Student: How does a small helical binder cover a site that mixes greasy side chains with charges and exposed loop backbone? The target is a Knr4/Smi1-like domain-containing protein from Burkholderia.

Target: MSVSDTSIAGATVPAVRESWQRIENQISADPARLPGGLNGPAPEHAIAALHAALGATLPDDLLESLRLHDGQADPDAVFADSDALLGAHEILAQWSIWNKLVSGGDFDDMTSDPAAGIRDDWYNLKWIPFTHDGSGNHLCVDLDPAEGGTVGQVIRVWHDDEQRERVASSFAKWLARVAAEHDDPAGA

Starting minibinder: MTLREELREFFESQYDRFPPKRRRRIARLIREYLETGDEEAFEMLLALFPDGKRLRAIERRYR

The two are predicted to dock like this:
């Protein structure tokens, strides 16, 4: 029985702090894993500004993560999947860009071709970007899934492709996968 | 070659890919970025362009 989990009936996702501890150890052992390293906790005022702009709160696991690490220091470094991890200010900045484009009607005539469980919007303002590859592509937490999806699911959003892919059922699950992949370097 | 010239060449290479409304918005955003250095205008260009890697590469050369 896990002391960090009150659920007795089901399997659990590793805690966000537990996954971060693993990633922190990887970076400490090999600073080239993330040049420039991770930021410390996001300021509470940055989180509050983000929530105010979104008109909603982030899923608890992503919020917990921001309170441990406000993204990474070098925006050009790769955290995972060719992407940088965004801090609270950067999440708001990227979301605001999409908000202006969507609200300005730039995608009114466009639909995506998503995996099951994702709405067929080109961009949905309830998709909250938390990574950026430097070229307009994101992983997002999805706060407005289609039938068969899960609120808080992680999806891949392409700026120039209609595909939308489900990557993980939650941020915590995605982060645990990132932690596990780097514990097992190329040979294992 | 100047930043303005390179962005204009990039935009013209993509011209036929854009509907007219988007062409006008891109032209306005390029003008805003070149005149004020507005990073938000550049990020909006990234979201609208099919070849964001090439656009980011141009920006980095003149950063």
């Amino acid at each position: 029985m896990s002391v960090s989990d009150t659920s007795i009936a089901g399997a659990t996702v590793p805690a966000v702090r537990e996954s971060w501890q693993r990633i922190e150890n990887q970076i400490s052992a090999d600073p080239a894993r993330l040049p420039g390293g991770l930021n410390g906790p996001a300021p509470e005022h940055a989180i509050a500004a983000l929530h105010a702009a979104l008109g909603a709160t982030l899923p608890d696991d992503l919020l917990e993560s921001l309170r441990l690490h406000d993204g990474q220091a070098d925006p050009d470094a790769v955290f995972a999947d060719s992407d940088a991890l965004l801090g609270a200010h950067e999440i708001l900045a990227q979301w605001s860009i999409w908000n202006k484009l969507v609200s300005g009607g730039d995608f009114d005539d466009m639909t995506s071709d998503p995996a099951a469980g994702i709405r067929d919007d080109w961009y949905n303002l309830k998709w909250i970007p938390f990574t950026h590859d430097g070229s307009g592509n994101h992983l997002c937490v999805d706060l407005d899934p289609a039938e068969g999806g899960t609120v808080g699911q992680v999806i891949r959003v392409w700026h120039d492709d209609e595909q939308r892919e489900r990557v993980a059922s939650s941020f915590a699950k995605w982060l645990a996968r990132v932690a596990a992949e780097h514990d097992d370097p190329a040979g294992a | 070659m100047t930043l303005r010239e390179e962005l204009r060449e990039f935009f013209e290479s993509q011209y036929d890919r854009f509907p007219p409304k988007r062409r006008r918005r891109i032209a306005r955003l390029i003008r805003e970025y070149l005149e004020t250095g507005d990073e938000e205008a550049f990020e909006m260009l990234l979201a609208l362009f099919p070849d964001g890697k090439r656009l980011r590469a141009i920006e980095r050369r003149y950063r």

Tutor: Burying nonpolar surface pays, but polar groups that lose water need new partners. All structures here are models, and every outcome is computed from them rather than measured.

Student: The first round is A47G/R63D. Binder A47, in helix 3, rests against target W98, and R63 grazes target D76. What happens?

Tutor: The pair is predicted to be deleterious, and no reliable pose emerges. Glycine removes a methyl group and can loosen a helix, while aspartate may repel D76.

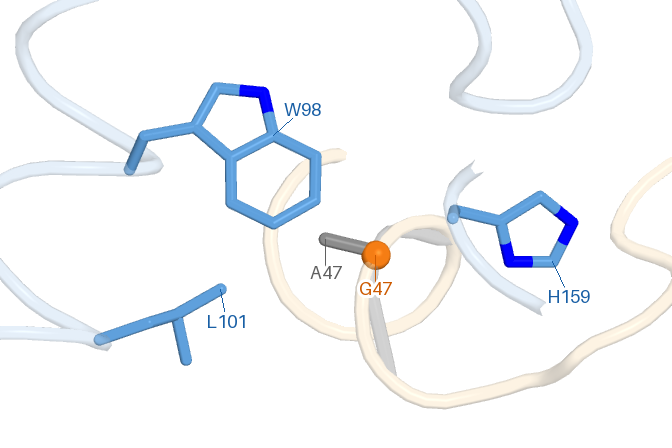
A47G is overlaid on the earlier pose near target W98, L101 and H159, with the old side chain gray, the new orange and the target blue. Throughout, dashed lines are the polar contacts of just the one model drawn; a bond that most other predictions lack is treated as absent in the text.

Student: And L46I/D51Y? Binder L46 makes a backbone hydrogen bond to target H159, which D51 only brushes.

Tutor: These are predicted to be neutral, so the start remains the current lead. I46 keeps the bond, which needs no particular side chain, and meets target S135. Binder A47 gains a backbone bond to H159, while Y51 finds no lasting partner.

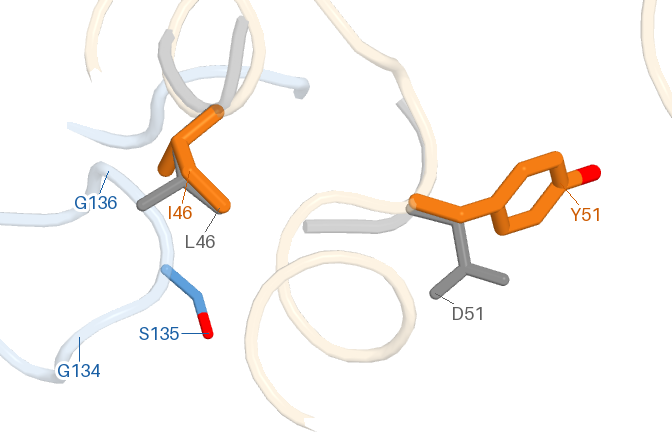
L46I/D51Y is shown with target G134, S135 and G136.

Student: What about K53S/R56N in helix 4? K53 skims target S135, and R56 hydrogen-bonds to the backbone of target G134.

Tutor: That underperforms in silico, with an uncertain placement. Asparagine may be too short to reach G134, though neither mutation is isolated.

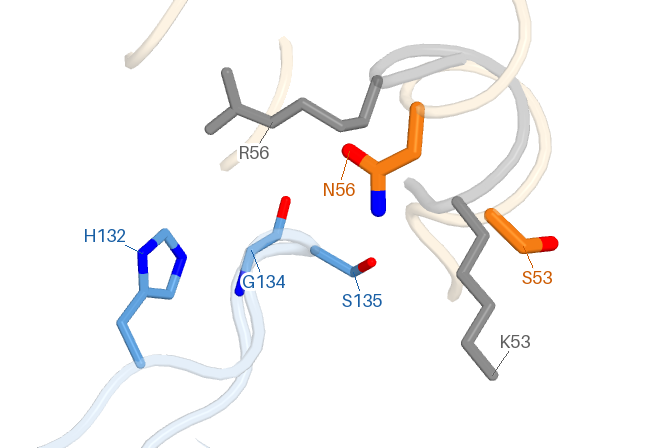
K53S/R56N is overlaid on the earlier pose near target H132, G134 and S135.

Student: In R22K/L48F, helix 2's R22 starts against target M110, and L48 against target L101, D106 and F107. How does it fare?

Tutor: It is expected to hurt. No dependable pose results, so I can only suggest that the rigid ring fits poorly or that lysine misses arginine's contact.

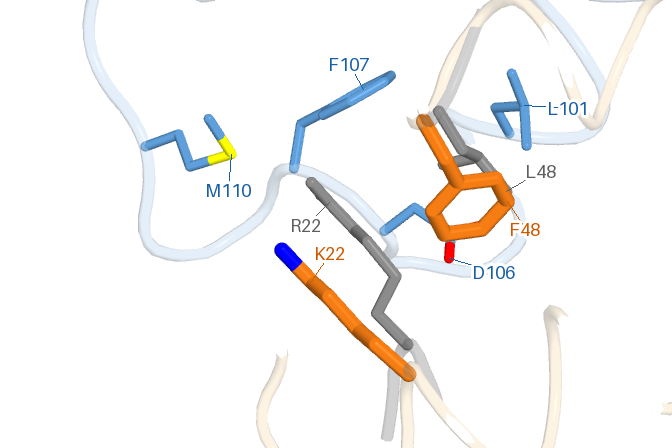
R22K/L48F is overlaid on the earlier pose near target L101, D106, F107 and M110.

Student: R17K changes a helix 1 residue with no stable target contact. Does it matter?

Tutor: The prediction is neutral, and it is not kept. Lysine preserves the charge and also finds no partner.

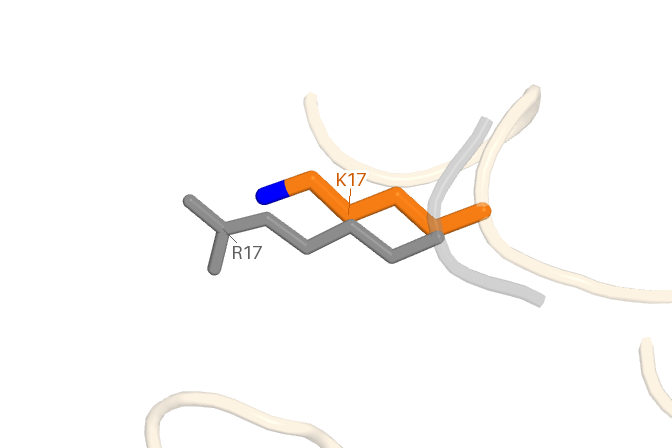
R17K is shown with no target residue nearby.

Student: What of M44L/A47G? In helix 3, M44 lies against target I97, K100 and L101, and A47 against W98.

Tutor: It underperforms in silico and cannot be placed with confidence. Either mutation might disturb this packing face.

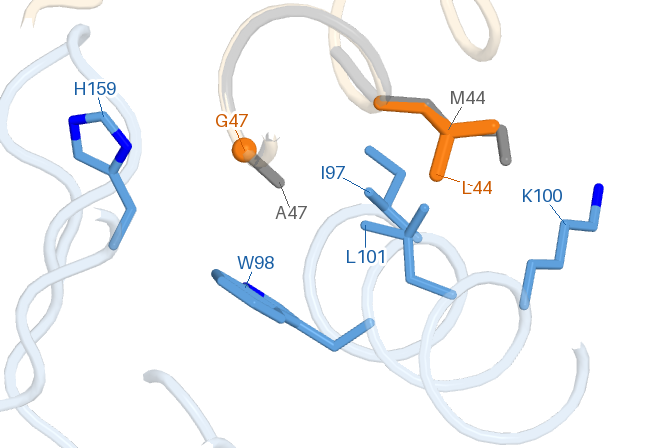
M44L/A47G is overlaid on the earlier pose near target I97, W98, K100 and L101.

Student: And E40D/E43I? Both helix 3 glutamates touch target I97. E40 forms a salt bridge with target K100, and E43 hydrogen-bonds to target Q94.

Tutor: The predicted effect is deleterious, and the pose is doubtful. Aspartate has less reach and isoleucine's side chain cannot hydrogen-bond, so both polar links may suffer.

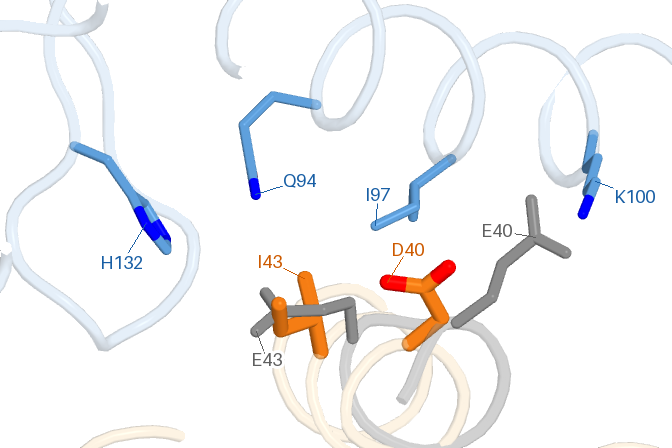
E40D/E43I is shown with target Q94, I97 and K100.

Student: What does M44L do alone, where methionine meets target I97, K100 and L101?

Tutor: It outperforms the start in silico and becomes the current lead. Leucine keeps those partners, while binder D51 and G52 gain backbone hydrogen bonds to target D160 and H159, respectively. Being less flexible, leucine may seat the helix better. This also points to A47G as the liability in M44L/A47G.

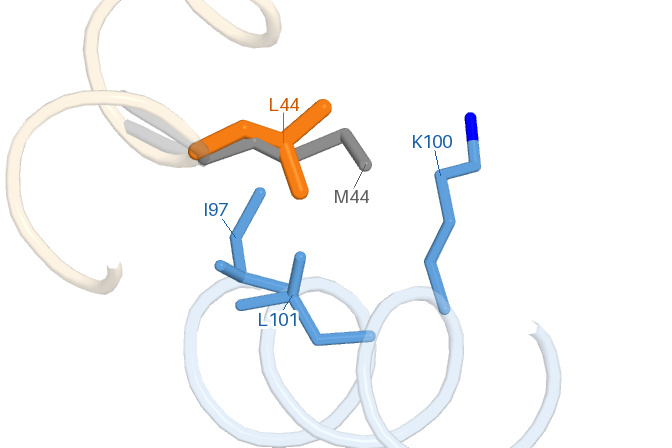
M44L is shown with target I97, K100 and L101.

Student: Next is R17K/F49G. R17 has no steady partner, and loop residue F49 bonds through its backbone to target H159.

Tutor: This is predicted to be beneficial, and both mutations join the current lead. G49 keeps the bond, and binder E40 regains packing against target I97. Since R17K alone looks neutral, glycine probably matters more, perhaps by easing the turn.

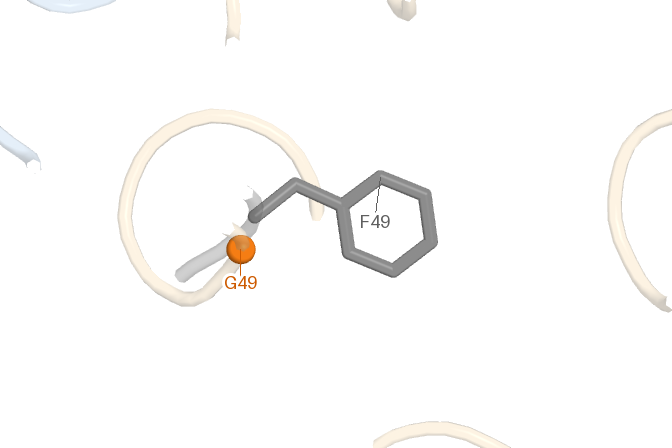
F49G is shown with no target residue close enough to draw.

Student: How about A47Q, at the alanine against target W98?

Tutor: It is expected to hurt badly. Glutamine touches target W98, L101 and G136 and hydrogen-bonds to the G136 backbone, so added contacts are no guarantee. With glycine also disfavored, I infer a snug space suited to a methyl group.

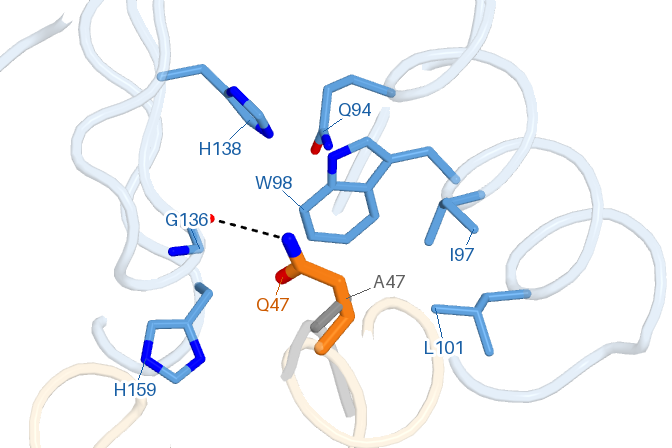
A47Q is shown with target W98, L101, G136 and their neighbors.

Student: And R25Y/K53N? R25 in helix 2 forms a salt bridge with target D106, while K53 just reaches target S135.

Tutor: That underperforms by a wide margin in silico, without a trustworthy pose. Tyrosine cannot replace the charge pairing, a plausible cause, although K53N may contribute.

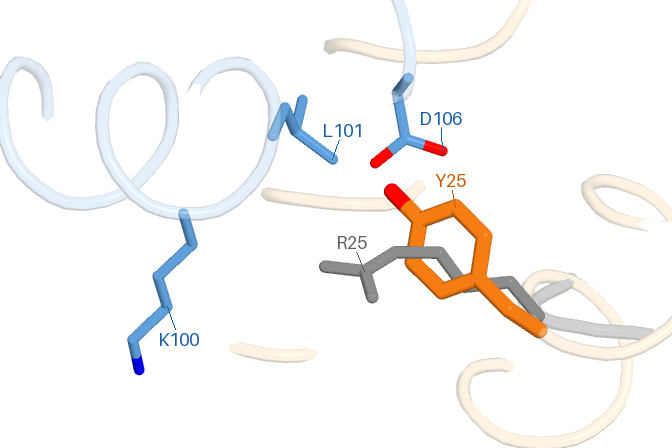
R25Y is overlaid on the earlier pose near target K100, L101 and D106.

Student: Y15K/R25K changes that same partner of D106, plus a helix 1 tyrosine with no regular target contact. What follows?

Tutor: The pair is expected to help, and both enter the current lead. K25 keeps the salt bridge and also packs against D106, while K15 stays unengaged and binder E40 slips off target I97. A positive charge at 25 seems useful, but the gain cannot be assigned to either mutation.

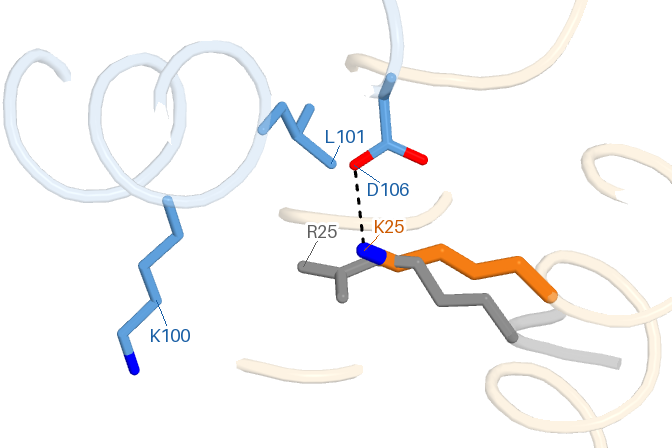
R25K is shown with target K100, L101 and D106.

Student: What about D16I/P50I? D16 in helix 1 has no firm contact, and loop residue P50 brushes target H159 and D160.

Tutor: It is predicted to be deleterious. I16 reaches target W122 and D160, but I50 only grazes H159, and binder G49, D51 and G52 lose their backbone bonds. Proline may help shape that loop.

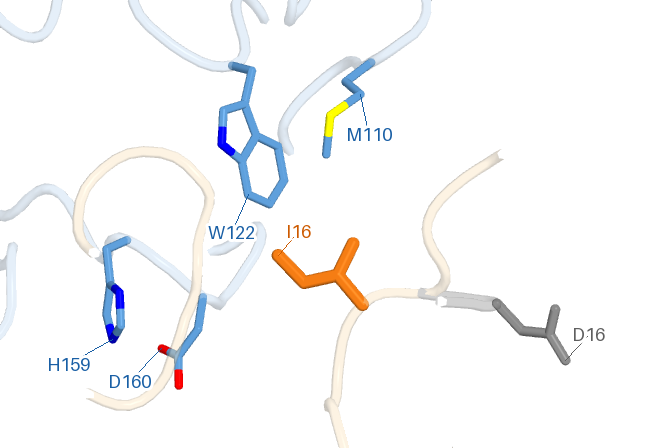
D16I is shown near target W122 and D160, with the old binder overlaid on the new pose.

Student: Then L44Y/L48V? L44 sits against target I97, K100 and L101, and L48 against L101, D106 and F107.

Tutor: In silico it underperforms severely. Y44 keeps its neighbors, but V48 holds only L101, and binder E40 loses its bridge to K100. Valine seems too short, and tyrosine may crowd the charge pair.

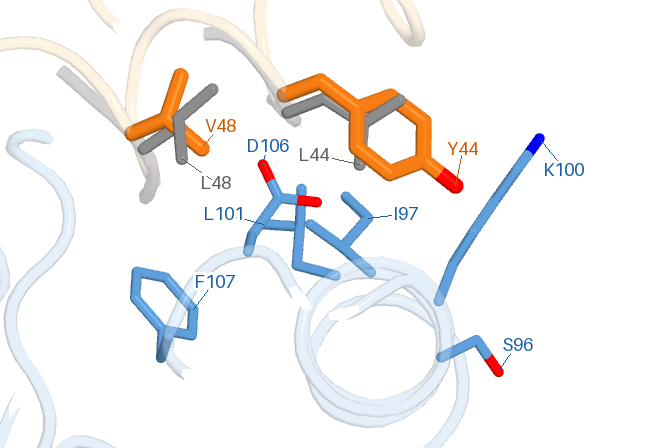
L44Y/L48V is shown with target I97, K100, L101, D106 and F107.

Student: And D16I/K53E, changing the unengaged aspartate and the lysine that skims target S135?

Tutor: The prediction is strongly deleterious. Their own contacts are unchanged, yet binder L48 leaves target F107, and binder D51 and G52 lose their backbone bonds. A negative charge at 53 may suit this acidic target poorly.

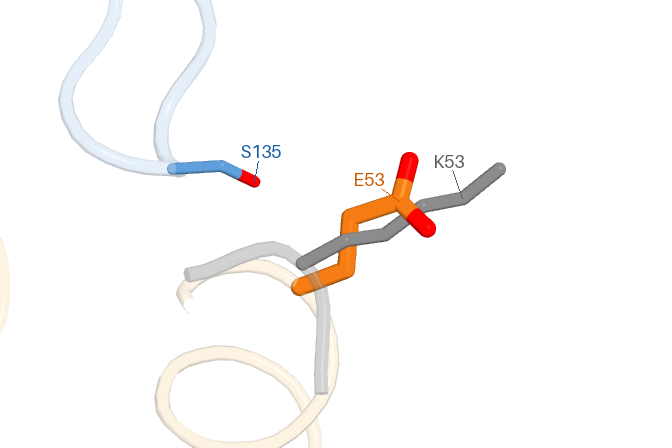
K53E is shown with target S135.

Student: What does D16I do by itself, given that D16 has no steady partner?

Tutor: It is expected to hurt, though less than with K53E. I16 makes no lasting contact, and binder L44 loses touch with target K100. The contacts do not really explain this result.

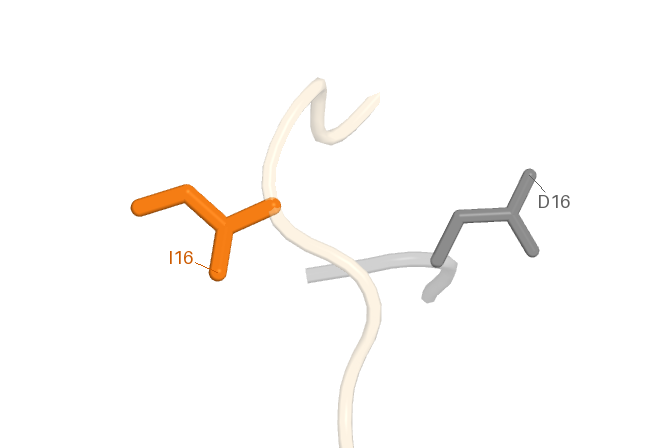
D16I is shown with the old binder overlaid on the new pose and no target residue nearby.

Student: How about R22L/E40Q? R22 now hydrogen-bonds to the backbone of target D106, and E40 packs and pairs with target K100.

Tutor: A large deleterious effect is predicted. L22 merely rests against D106, Q40 hardly reaches target I97 and K100, and binder L46 loses its bond to target H159. Giving up both polar links is the likely cost.

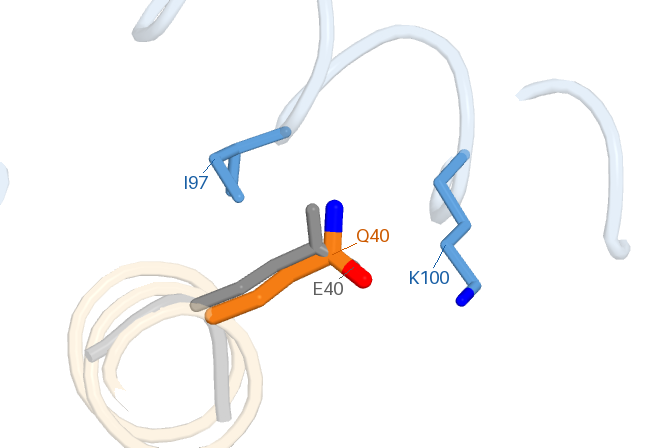
E40Q is shown with target I97 and K100.

Student: And D16I/Y62F? Neither D16 nor helix 4's Y62 holds a target contact.

Tutor: It underperforms in silico. Neither replacement engages the target, so contacts offer no explanation, but the result resembles D16I alone.

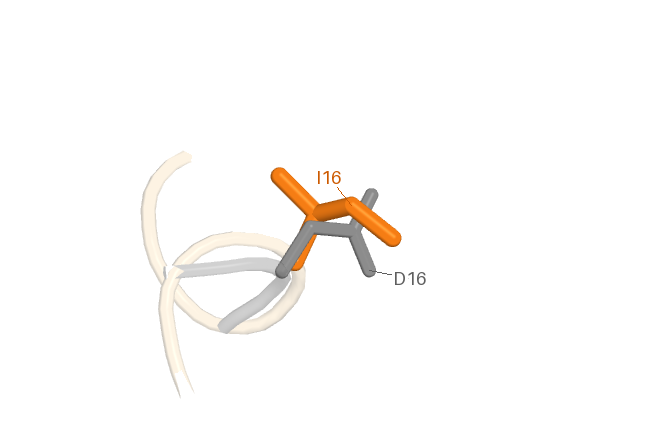
D16I is shown with no target residue in range.

Student: Which design comes out best, and what does this target want?

Tutor: The best carries Y15K/R17K/R25K/M44L/F49G. It far outperforms the start in silico, with a confidently predicted interface.

Final sequence: MTLREELREFFESQKDKFPPKRRRKIARLIREYLETGDEEAFELLLALGPDGKRLRAIERRYR

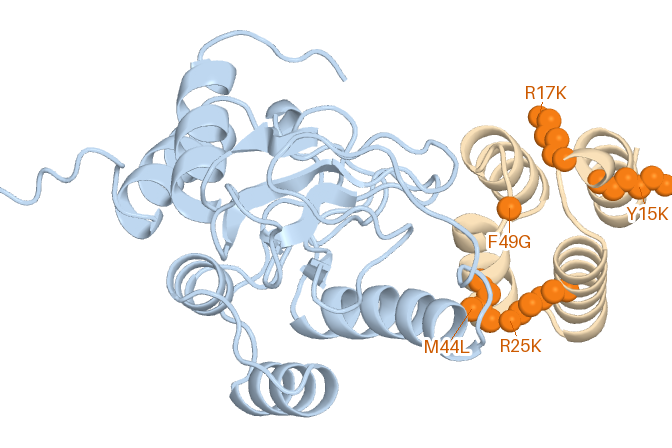
The final complex shows the target pale blue, the binder pale orange and the side chains changed from the start as orange spheres.

Tutor: The predictions favor a compact nonpolar face on binder helix 3, with leucines at 44 and 48 and alanine at 47 covering target I97, W98, L101 and F107. Around it they favor long polar side chains: binder E40 for target K100, E43 for Q94, R22 and K25 for D106, and R56 for the G134 backbone. Binder R60 and R63 pair with target D76. The turn after helix 3, with glycine at 49 and proline at 50, offers backbone bonds to target H159 and D160.

They disfavor glycine or glutamine at binder 47, isoleucine at 16 and glutamate at 53. On the weaker evidence of paired mutations, they also argue against resizing the leucines, replacing the proline or removing the charges that face target K100 and D106.